# Fitting an antibody to a MarR family regulator

This site on a MarR family transcriptional regulator from Actinomycetes posed a mixed chemical problem. Greasy side chains and exposed backbone lay among arginines and acidic residues, so a binder had to cover the nonpolar patches while giving nearby polar groups suitable partners.

Target sequence: MDTDERRLTTKEAAAAAGMTPGGWRSMVSRGSGPLPDGRYDERTPWWYESTVQRFKASRRSRGRPRKAE

Starting antibody Fv: VH: QVQLVQSGAEVKKPGSSVKVSCKASGGSFSSSHISWVRQAPGQGLEWMGRIDPNYGITNYAQKFQGRVTITADKSTSTAYMELSSLRSEDTAVYYCARLEFDSSTSDYYLAYWGQGTLVTVSS VL: DIQMTQSPSSVSASVGDRVTITCRASQGISNFLAWYQQTPGKAPKLLIYAASSLQSGVPSRFSGSGSGTDFTLTISSLQPEDFATYYCQQSFNAPFTFGPGTKVDIK

Backbone model:
């Protein structure tokens, strides 16, 4: 029952996921990354650290999508 | 085209658990977020939490943290909401709803709703 | 948590009337607000997203306005099918809370 979880900015979320900030932003704007858990203002989203870690874990278990069908 | 069909009504005793299912058809289940919203008799809507089925990422309202578990099974296009340690105050209609993402605003809304599942908790 | 309030809690109106419903957030939420309609015994239906954007298939007599903390849903000419309860919801910060609802009844 923890309620005081760290909130990550775009830059921090990207770093935690092993991505560039531009790569993270692009992925999220396409709707293929985790939705923000909140915002500081209209243009400044944030994610819980656990959200980013679960995304990172999910990517590793699924592999990179570069295979032919 | 998008449809959400929920499991049938349930009657439960205090202290037990309930698991409500929400089967999606139409659209892509793994790219769609599912939210759970409840409504006690004669009352308003209460947001419980959501799941991203593609990544298994969940977010719960603090009020339900520790009692609610939201899961998804991509192979059956079905989301589940389990609520434990039931009390009479948990008597409500439970809805699942599909979140639509608007990339231009980076925002999301509950565009498609299931028919609702009445859960009655009686002593 | 962001608390949402609505005013009035209920209104009696006639077919053809202009009905205005307000929604207020406990902090600024920019335009991250949606409006839902619920008729008795049915699931809610999305009307407006992003404060003012009309959902596909929703009649143009519905409109939304506002930003920041104060928002308005307007029904320009009430129809028989519009007697329902209307809820706002913020999508700014989790938990994504709803307003308590405004009931529109036949006069």
């Amino acid at each position: 029952m923890d309620t005081d979880e760290r909130r990550l900015t775009t830059k921090e979320a990207a770093a935690a996921a092993g991505m560039t900030p531009g790569g993270w932003r692009s992925m999220v704007s396409r709707g293929s990354g985790p939705l923000p858990d909140g915002r500081y203002d209209e243009r400044t989203p944030w994610w819980y650290e656990s959200t980013v870690q679960r995304f990172k874990a999910s990517r590793r278990s699924r592999g990179r999508p570069r295979k032919a069908e | 085209q998008v449809q959400l069909v929920q499991s049938g009504a349930e009657v439960k005793k205090p202290g037990s658990s309930v698991k409500v299912s929400c089967k999606a058809s139409g659209g892509s289940f793994s790219s769609s977020h599912i939210s759970w919203v409840r409504q006690a008799p004669g009352q308003g809507l209460e947001w419980m939490g959501r799941i991203d089925p593609n990544y298994g990422i969940t977010n719960y309202a603090q009020k339900f943290q520790g009692r609610v578990t939201i899961t998804a099974d991509k192979s059956t296009s079905t989301a589940y909401m389990e609520l434990s340690s039931l009390r009479s105050e948990d008597t409500a209609v439970y809805y699942c709803a599909r979140l639509e993402f608007d990339s231009s605003t980076s925002d999301y809304y509950l565009a498609y709703w299931g028919q609702g599942t009445l859960v009655t908790v009686s002593s | 948590d962001i608390q949402m309030t609505q005013s009035p809690s209920s209104v009696s109106a006639s077919v053809g009337d202009r009905v205005t419903i307000t929604c207020r957030a406990s902090q600024g939420i920019s335009n991250f607000l949606a409006w839902y309609q619920q008729t008795p015994g049915k699931a809610p239906k999305l009307l407006i997203y992003a404060a003012s954007s009309l959902q596909s298939g929703v009649p143009s007599r519905f409109s939304g306005s506002g930003s920041g903390t104060d928002f308005t849903l307007t029904i320009s000419s009430l129809q028989p099918e519009d007697f329902a309860t209307y809820y706002c919801q913020q999508s700014f910060n989790a938990p994504f809370t709803f307003g308590p609802g405004t009931k529109v009844d036949i006069k």

All structures and binding changes here were a computational model's predictions, not observations. Residues are numbered sequentially along each chain, not by an antibody scheme. At each step, a script edited the working design, the best so far, and the result was compared with it.

## Step 1: heavy-chain Y55I, I57L, F101L and light-chain F92L

In CDR-H2, heavy-chain Y55 lay against target S32, G33, F55 and S58, and I57 against target P34, T51 and F55. Heavy-chain F101 covered target G31 and L35, while light-chain F92 met target R39 and D41.

Predicted binding was greatly reduced, and the edits were dropped. No reliable pose emerged. Losing several aromatic rings may have been costly, but the effects could not be separated.

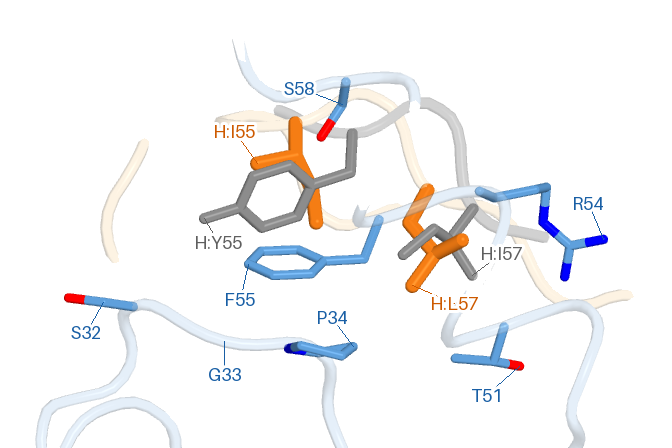
Heavy-chain Y55I and I57L near target P34, F55 and S58, with old side chains gray, new ones orange and target residues blue. Dashes in these pictures mark polar contacts in a single prediction; the text follows the consensus of the predictions, so the two can differ.

## Step 2: heavy-chain T58D

Heavy-chain T58, in CDR-H2, hydrogen-bonded to target R54. The edit was expected to help, and it entered the working design. Aspartate formed a salt bridge with R54, probably gaining by answering the arginine's positive charge with a negative one.

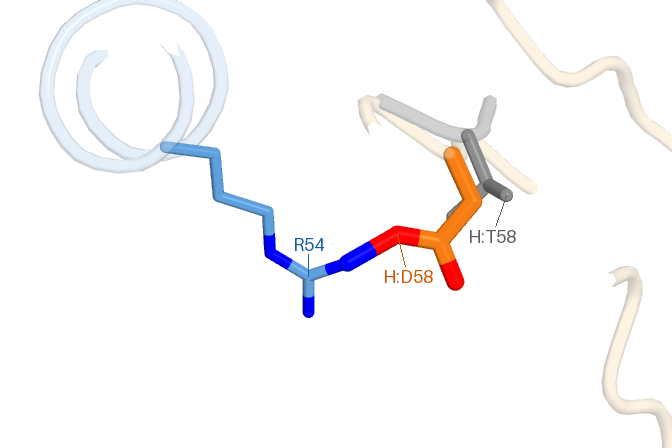
Heavy-chain T58D beside target R54.

## Step 3: heavy-chain Y108S

In CDR-H3, heavy-chain Y108 rested on target L35 and P36 and hydrogen-bonded to the P36 backbone. The variant was expected to be a stronger binder and became the working design. Serine only grazed L35, so the contacts did not explain the gain.

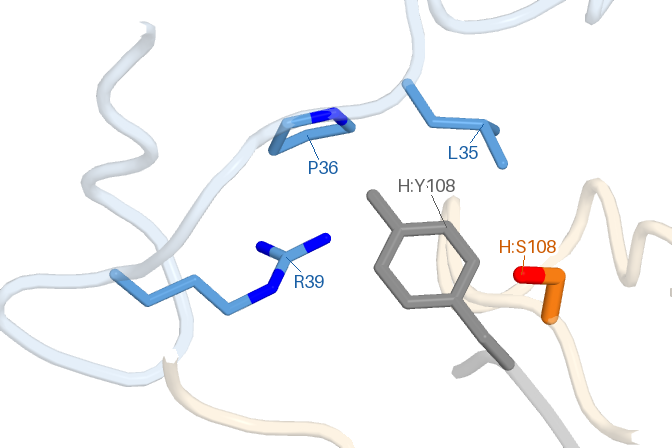
Heavy-chain Y108S near target L35, P36 and R39.

## Step 4: light-chain N93S

Light-chain N93, in CDR-L3, hydrogen-bonded to the target's R39 backbone and to its W46, which it also leaned against. Predicted binding was essentially unchanged, so asparagine stayed. Serine kept the R39 bond but lost W46, suggesting that the tryptophan contact was dispensable.

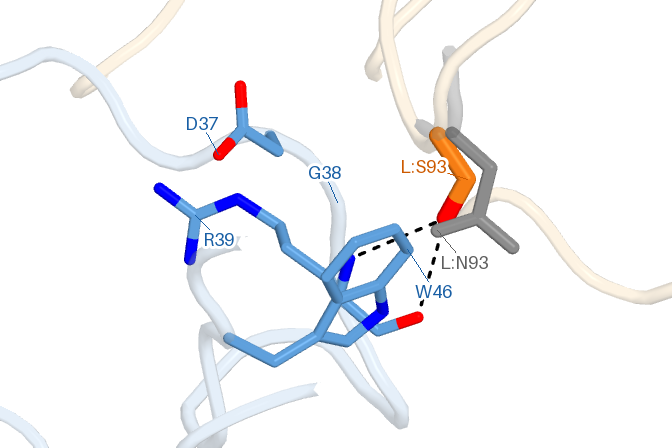
Light-chain N93S near target R39 and W46.

## Step 5: heavy-chain Y55F

Heavy-chain Y55 hydrogen-bonded to the target's S32 backbone and touched its S32, G33, F55, S58 and R62. Removing the hydroxyl was computed to be about neutral, and tyrosine remained. Phenylalanine lost the hydrogen bond and R62 but kept the other neighbors and added target P34, so the hydroxyl apparently contributed little.

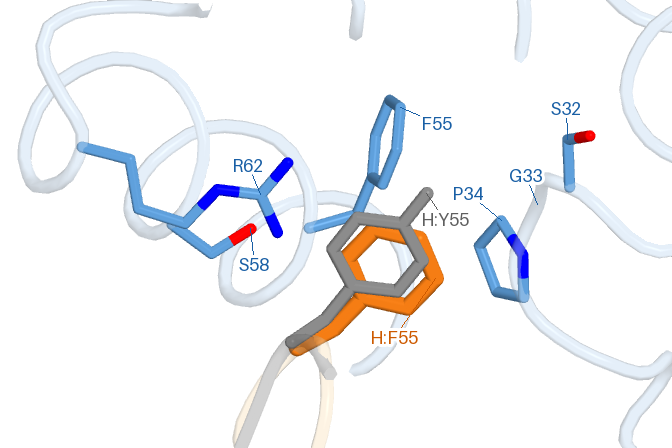
Heavy-chain Y55F near target S32, P34, F55 and S58.

## Step 6: light-chain F92L

Light-chain F92, in CDR-L3, lay against target R39 and D41 and shared a backbone-to-backbone hydrogen bond with R39. The edit was expected to hurt badly and was discarded.

Leucine retained both kinds of R39 contact but lost D41. Elsewhere, heavy-chain R50 lost touch with target L35, and F101 with target G31. A flat ring may have supported the wider binding arrangement better than a branched side chain could.

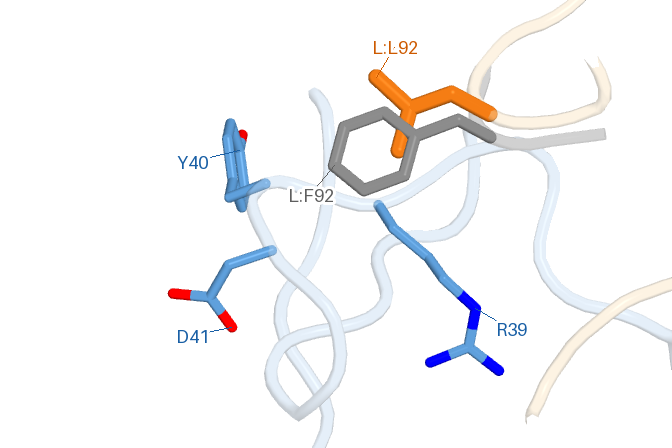
Light-chain F92L beside target R39, Y40 and D41.

## Step 7: heavy-chain T105D and light-chain S30T, F92W, A94V

Heavy-chain T105 brushed target R39, and light-chain S30 brushed target E42. Light-chain F92 met target R39 and D41, while A94 bonded backbone-to-backbone with target D37.

This set was computed to be highly unfavorable and was not kept. The model could not place the variant confidently. Extra bulk in CDR-L3 might have crowded the backbone bonds, though no edit was tested alone.

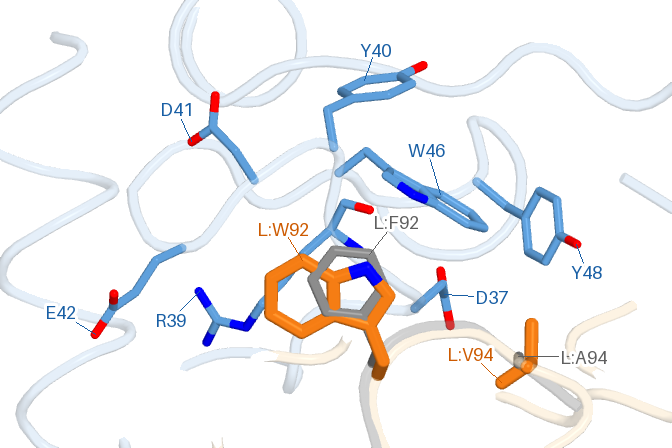
Light-chain F92W and A94V near target D37, R39 and D41.

## Step 8: heavy-chain N54T, S108M and light-chain F32Q, F92N

Heavy-chain N54 hydrogen-bonded to target R62, and S108 skimmed target L35. Light-chain F32, in CDR-L1, and F92 both lay against target R39, also reaching its E42 and D41 respectively.

The variant was expected to be a much weaker binder and was set aside. Methionine settled against L35, but threonine kept only its backbone bond to R62. Glutamine hardly reached R39, and asparagine held it only through hydrogen bonds. Losing the aromatic cover around that arginine was a plausible cause.

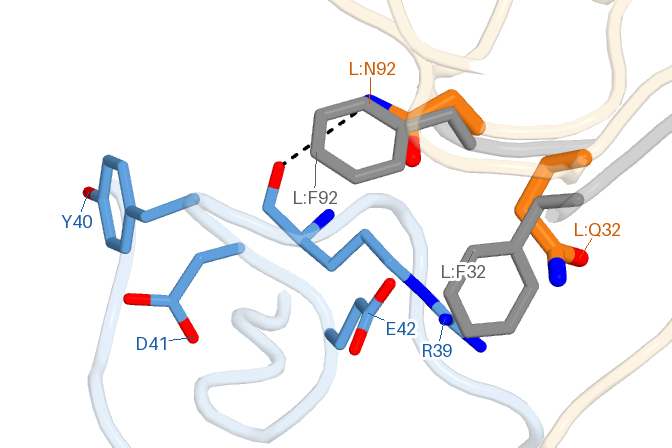
Light-chain F92N and F32Q near target R39, D41 and E42.

## Step 9: heavy-chain T105S

Heavy-chain T105, in CDR-H3, made only glancing contact with target R39. Predicted binding hardly moved, and threonine was retained. Serine had no lasting target contact, consistent with a peripheral position.

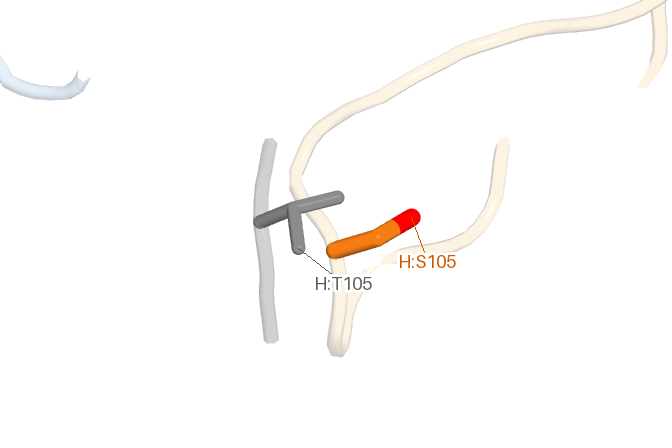
Heavy-chain T105S, with no target residue close enough to draw.

## Step 10: heavy-chain F101W

Heavy-chain F101, in CDR-H3, covered target S29, G31 and L35. The larger ring was expected neither to help nor to hurt appreciably, so phenylalanine stayed. Tryptophan still covered G31 and L35 and hydrogen-bonded to the S29 backbone. That bond may simply have offset the packing lost there.

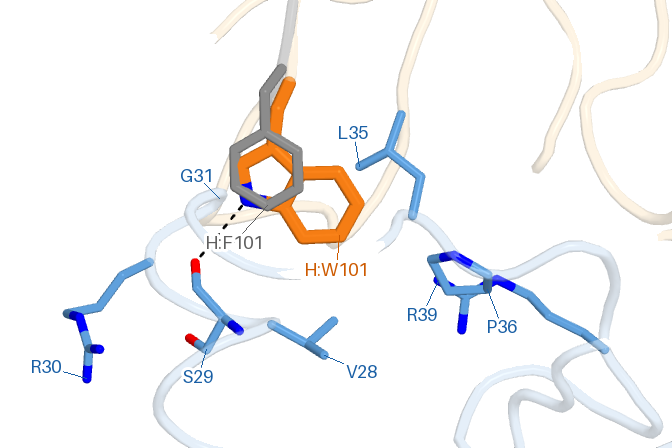
Heavy-chain F101W near target S29, G31 and L35.

## Step 11: light-chain N93F

Light-chain N93 offered hydrogen bonds to target W46 and the R39 backbone. Predicted binding fell sharply, and the edit was rejected.

Phenylalanine touched target R7 and W46 but made neither bond, and heavy-chain N54 lost its bond to target R62. Since serine had been tolerated without W46, the likelier problems were the missing R39 bond or the ring's bulk.

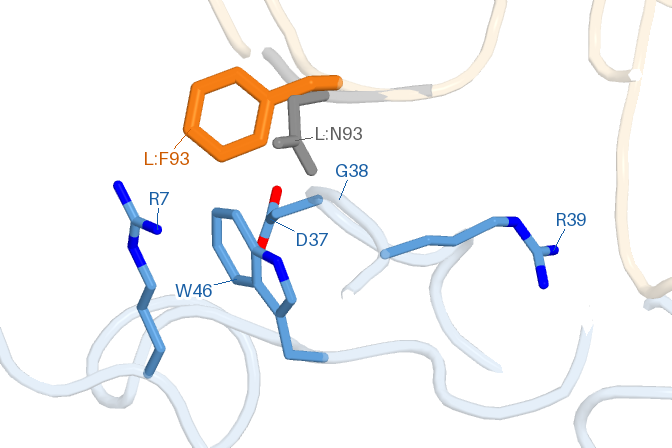
Light-chain N93F near target R7, R39 and W46.

## Step 12: heavy-chain S108Q

Heavy-chain S108 sat at the fringe of target L35. The edit was computed to make little difference and was not adopted. Glutamine restored a hydrogen bond to the target's P36 backbone, while heavy-chain R50 lost its L35 contact. As with the original tyrosine, bonding to P36 brought no evident advantage.

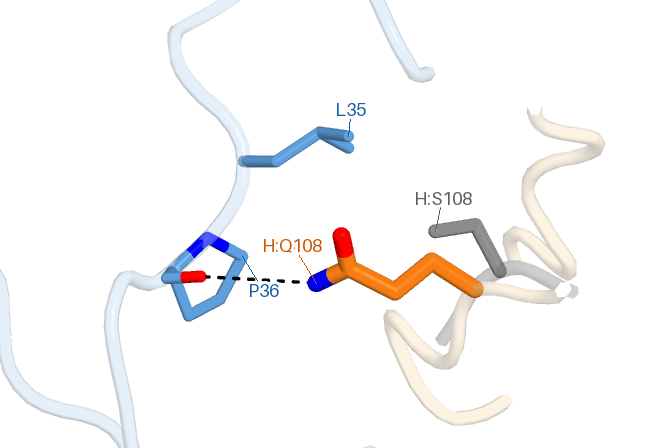
Heavy-chain S108Q beside target L35 and P36.

## Step 13: heavy-chain R50K, N59I, L99Y and light-chain F32D

Heavy-chain R50, in CDR-H2, touched target L35, hydrogen-bonded to the P36 backbone and formed a salt bridge with D37. Heavy-chain N59 and L99 grazed target D37 and L35 respectively, and light-chain F32 lay against target R39 and E42.

Together, the edits were expected to hurt severely, leaving the working design as it was. Isoleucine reached target Y48 and aspartate paired with R39, but lysine and tyrosine made no stable contact. Losing the arginine's network may have outweighed the new salt bridge.

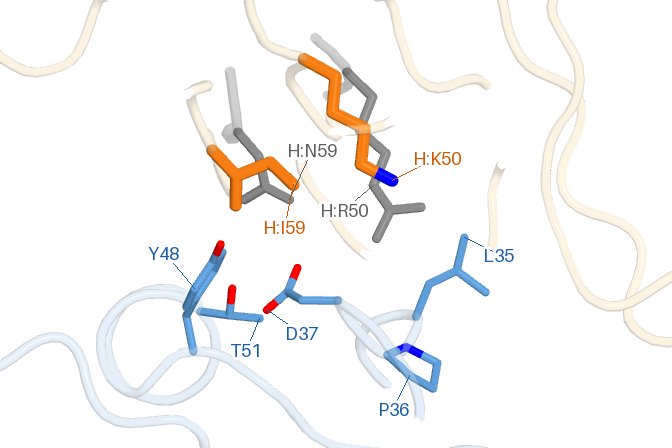
Heavy-chain N59I and R50K near target L35, P36, D37 and Y48.

## Step 14: heavy-chain S103R and light-chain S30D, F92M, N93Y

Heavy-chain S103 lightly touched target S29, as light-chain S30 did target E42. Light-chain F92 and N93 both engaged target R39, along with its D41 and W46 respectively.

Predicted binding was far weaker, and nothing was carried forward. The pose was too uncertain to interpret, although losing the ring at 92 and adding one at 93 echoed earlier unfavorable single edits.

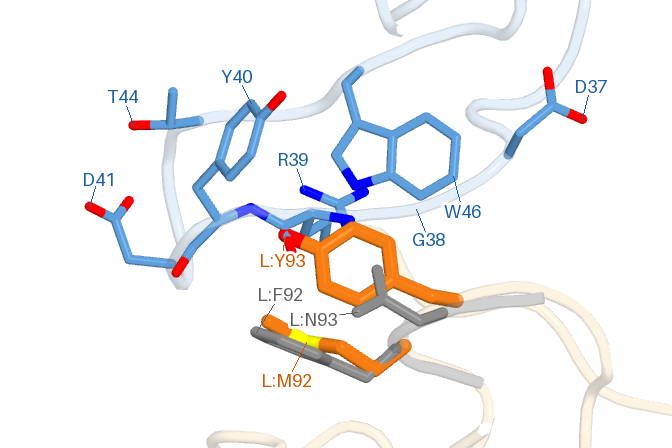
Light-chain F92M and N93Y near target R39, D41 and W46, with the variant laid onto the earlier design's pose.

## Step 15: heavy-chain H33Y, I57L, D107N, L110A

Heavy-chain H33, in CDR-H1, rested on target L35, and I57 on target P34, T51, R54 and F55. In CDR-H3, D107 just reached target R39, and L110 had no persistent contact.

Predicted binding improved, and all four edits joined the working design. Tyrosine kept the L35 contact and added a hydrogen bond to its backbone. Leucine kept all but T51, while asparagine and alanine made no steady contact. Elsewhere, heavy-chain S108 moved against L35, Y55 left target S32 and G33, and S106 lost a bond to R39. The new tyrosine bond could explain the gain, but it was never isolated.

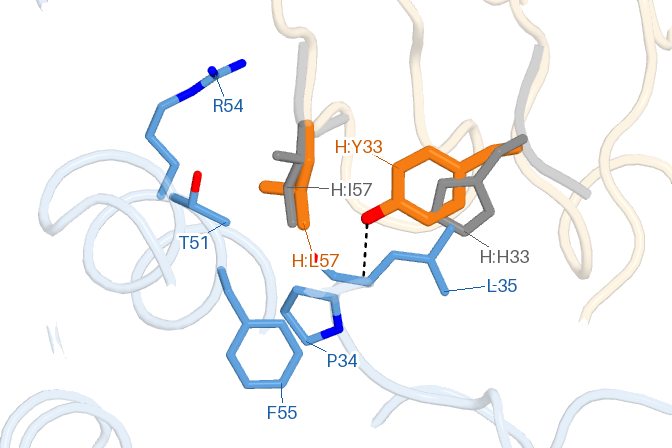
Heavy-chain I57L and H33Y near target P34, L35, R54 and F55.

## Step 16: heavy-chain S31R, Y55T, G56Q and light-chain F92H

Heavy-chain S31 had no regular partner, Y55 now touched target F55, S58 and P65, and the G56 backbone bonded to target R54. Light-chain F92 still met target R39 and D41.

The combination was computed to be strongly unfavorable and was dropped. Arginine skimmed target R30 and G31, glutamine kept the R54 bond, threonine lost P65, and histidine lost D41. That last loss resembled F92L and may have contributed.

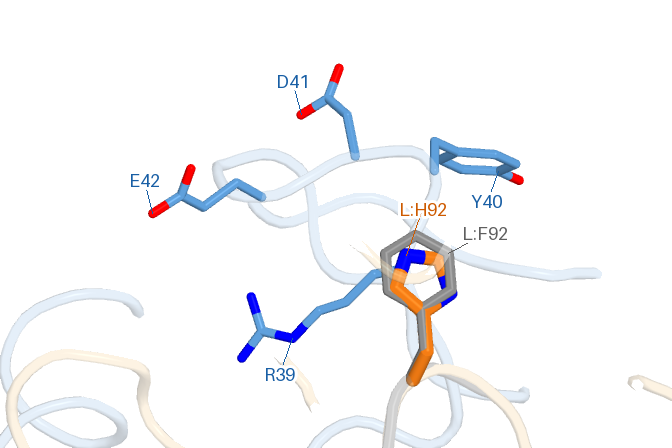
Light-chain F92H beside target R39 and D41.

## Step 17: heavy-chain Y55F

Heavy-chain Y55 lay against target F55, S58 and P65, now without its earlier hydrogen bond. Predicted binding was about the same, and tyrosine stayed. Phenylalanine lost only P65, again suggesting that the hydroxyl mattered little.

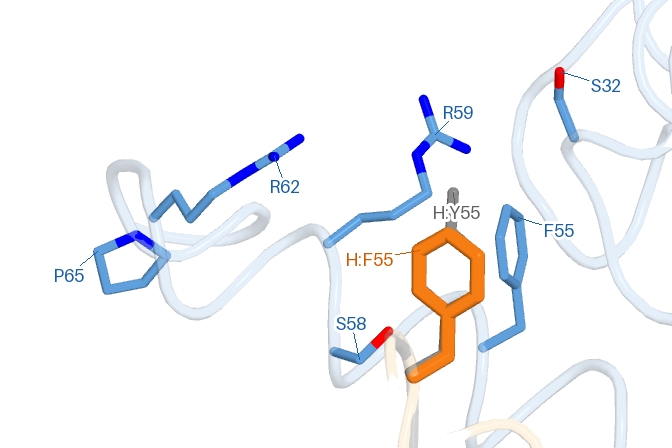
Heavy-chain Y55F near target F55, S58 and P65.

## Step 18: heavy-chain Y33F, N54S, L57V and light-chain S30L

Heavy-chain Y33 touched and hydrogen-bonded to target L35, N54 brushed target S58 and R62, and L57 covered target P34, R54 and F55. Light-chain S30 rested against target E42.

A much weaker binder was predicted, and the edits were discarded. No dependable pose was found. Removing the tyrosine hydroxyl, shortening the leucine or putting a greasy group beside E42 could each have played a part.

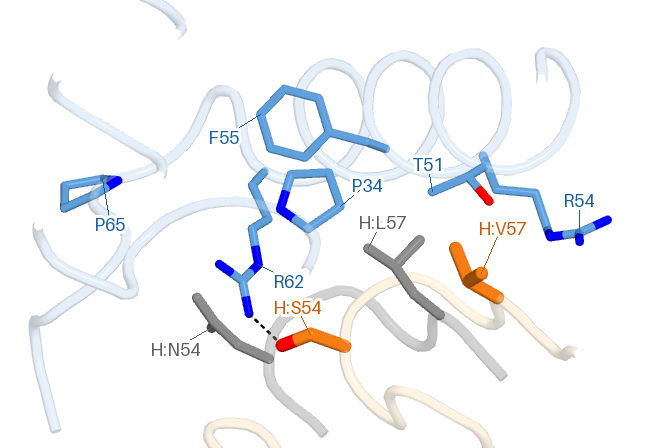
Heavy-chain L57V and N54S near target P34, R54, F55 and R62.

## The resulting design

The best design came from step 15 and carried heavy-chain H33Y, I57L, T58D, D107N, Y108S and L110A, with the light chain unchanged. It was expected to be a much stronger binder than the start, and its interface was modelled with confidence.

Final sequence: VH: QVQLVQSGAEVKKPGSSVKVSCKASGGSFSSSYISWVRQAPGQGLEWMGRIDPNYGLDNYAQKFQGRVTITADKSTSTAYMELSSLRSEDTAVYYCARLEFDSSTSNSYAAYWGQGTLVTVSS VL: DIQMTQSPSSVSASVGDRVTITCRASQGISNFLAWYQQTPGKAPKLLIYAASSLQSGVPSRFSGSGSGTDFTLTISSLQPEDFATYYCQQSFNAPFTFGPGTKVDIK

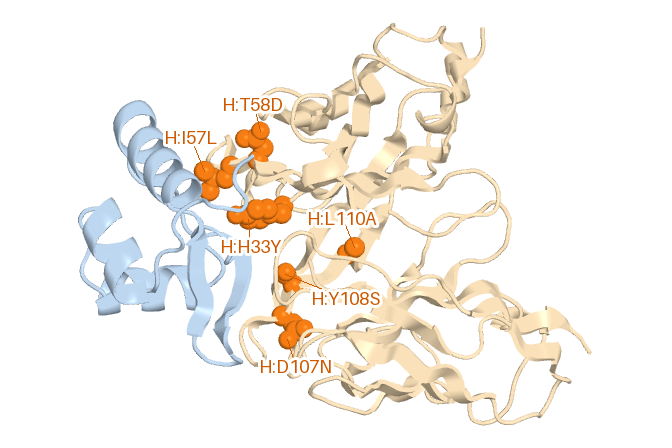
The whole final complex, with the target pale blue, the binder pale orange and side chains that differ from the start as orange spheres.

## What this target wants

Around target R39, the predictions favored phenylalanine at light-chain 92 and a small polar residue, asparagine or serine, at 93. Backbone bonds from light-chain 92 and 94 held target R39 and D37. Light-chain F32 also covered R39, though it was only ever changed alongside other residues.

At target R54, the predictions favored aspartate at heavy-chain 58. Nearby, tyrosine or phenylalanine at heavy-chain 55 and leucine at 57 covered target F55. Target L35 was surrounded by heavy-chain Y33, R50, an aromatic residue at 101, and serine at 108, where glutamine also served and tyrosine fared worse. Support for Y33, R50 and L57 came only from grouped edits.

The clearest things to avoid were leucine at light-chain 92, where every replacement tried belonged to a variant predicted to bind far more weakly, and a bulky ring at light-chain 93. An added hydrogen bond or salt bridge did not by itself guarantee better predicted binding.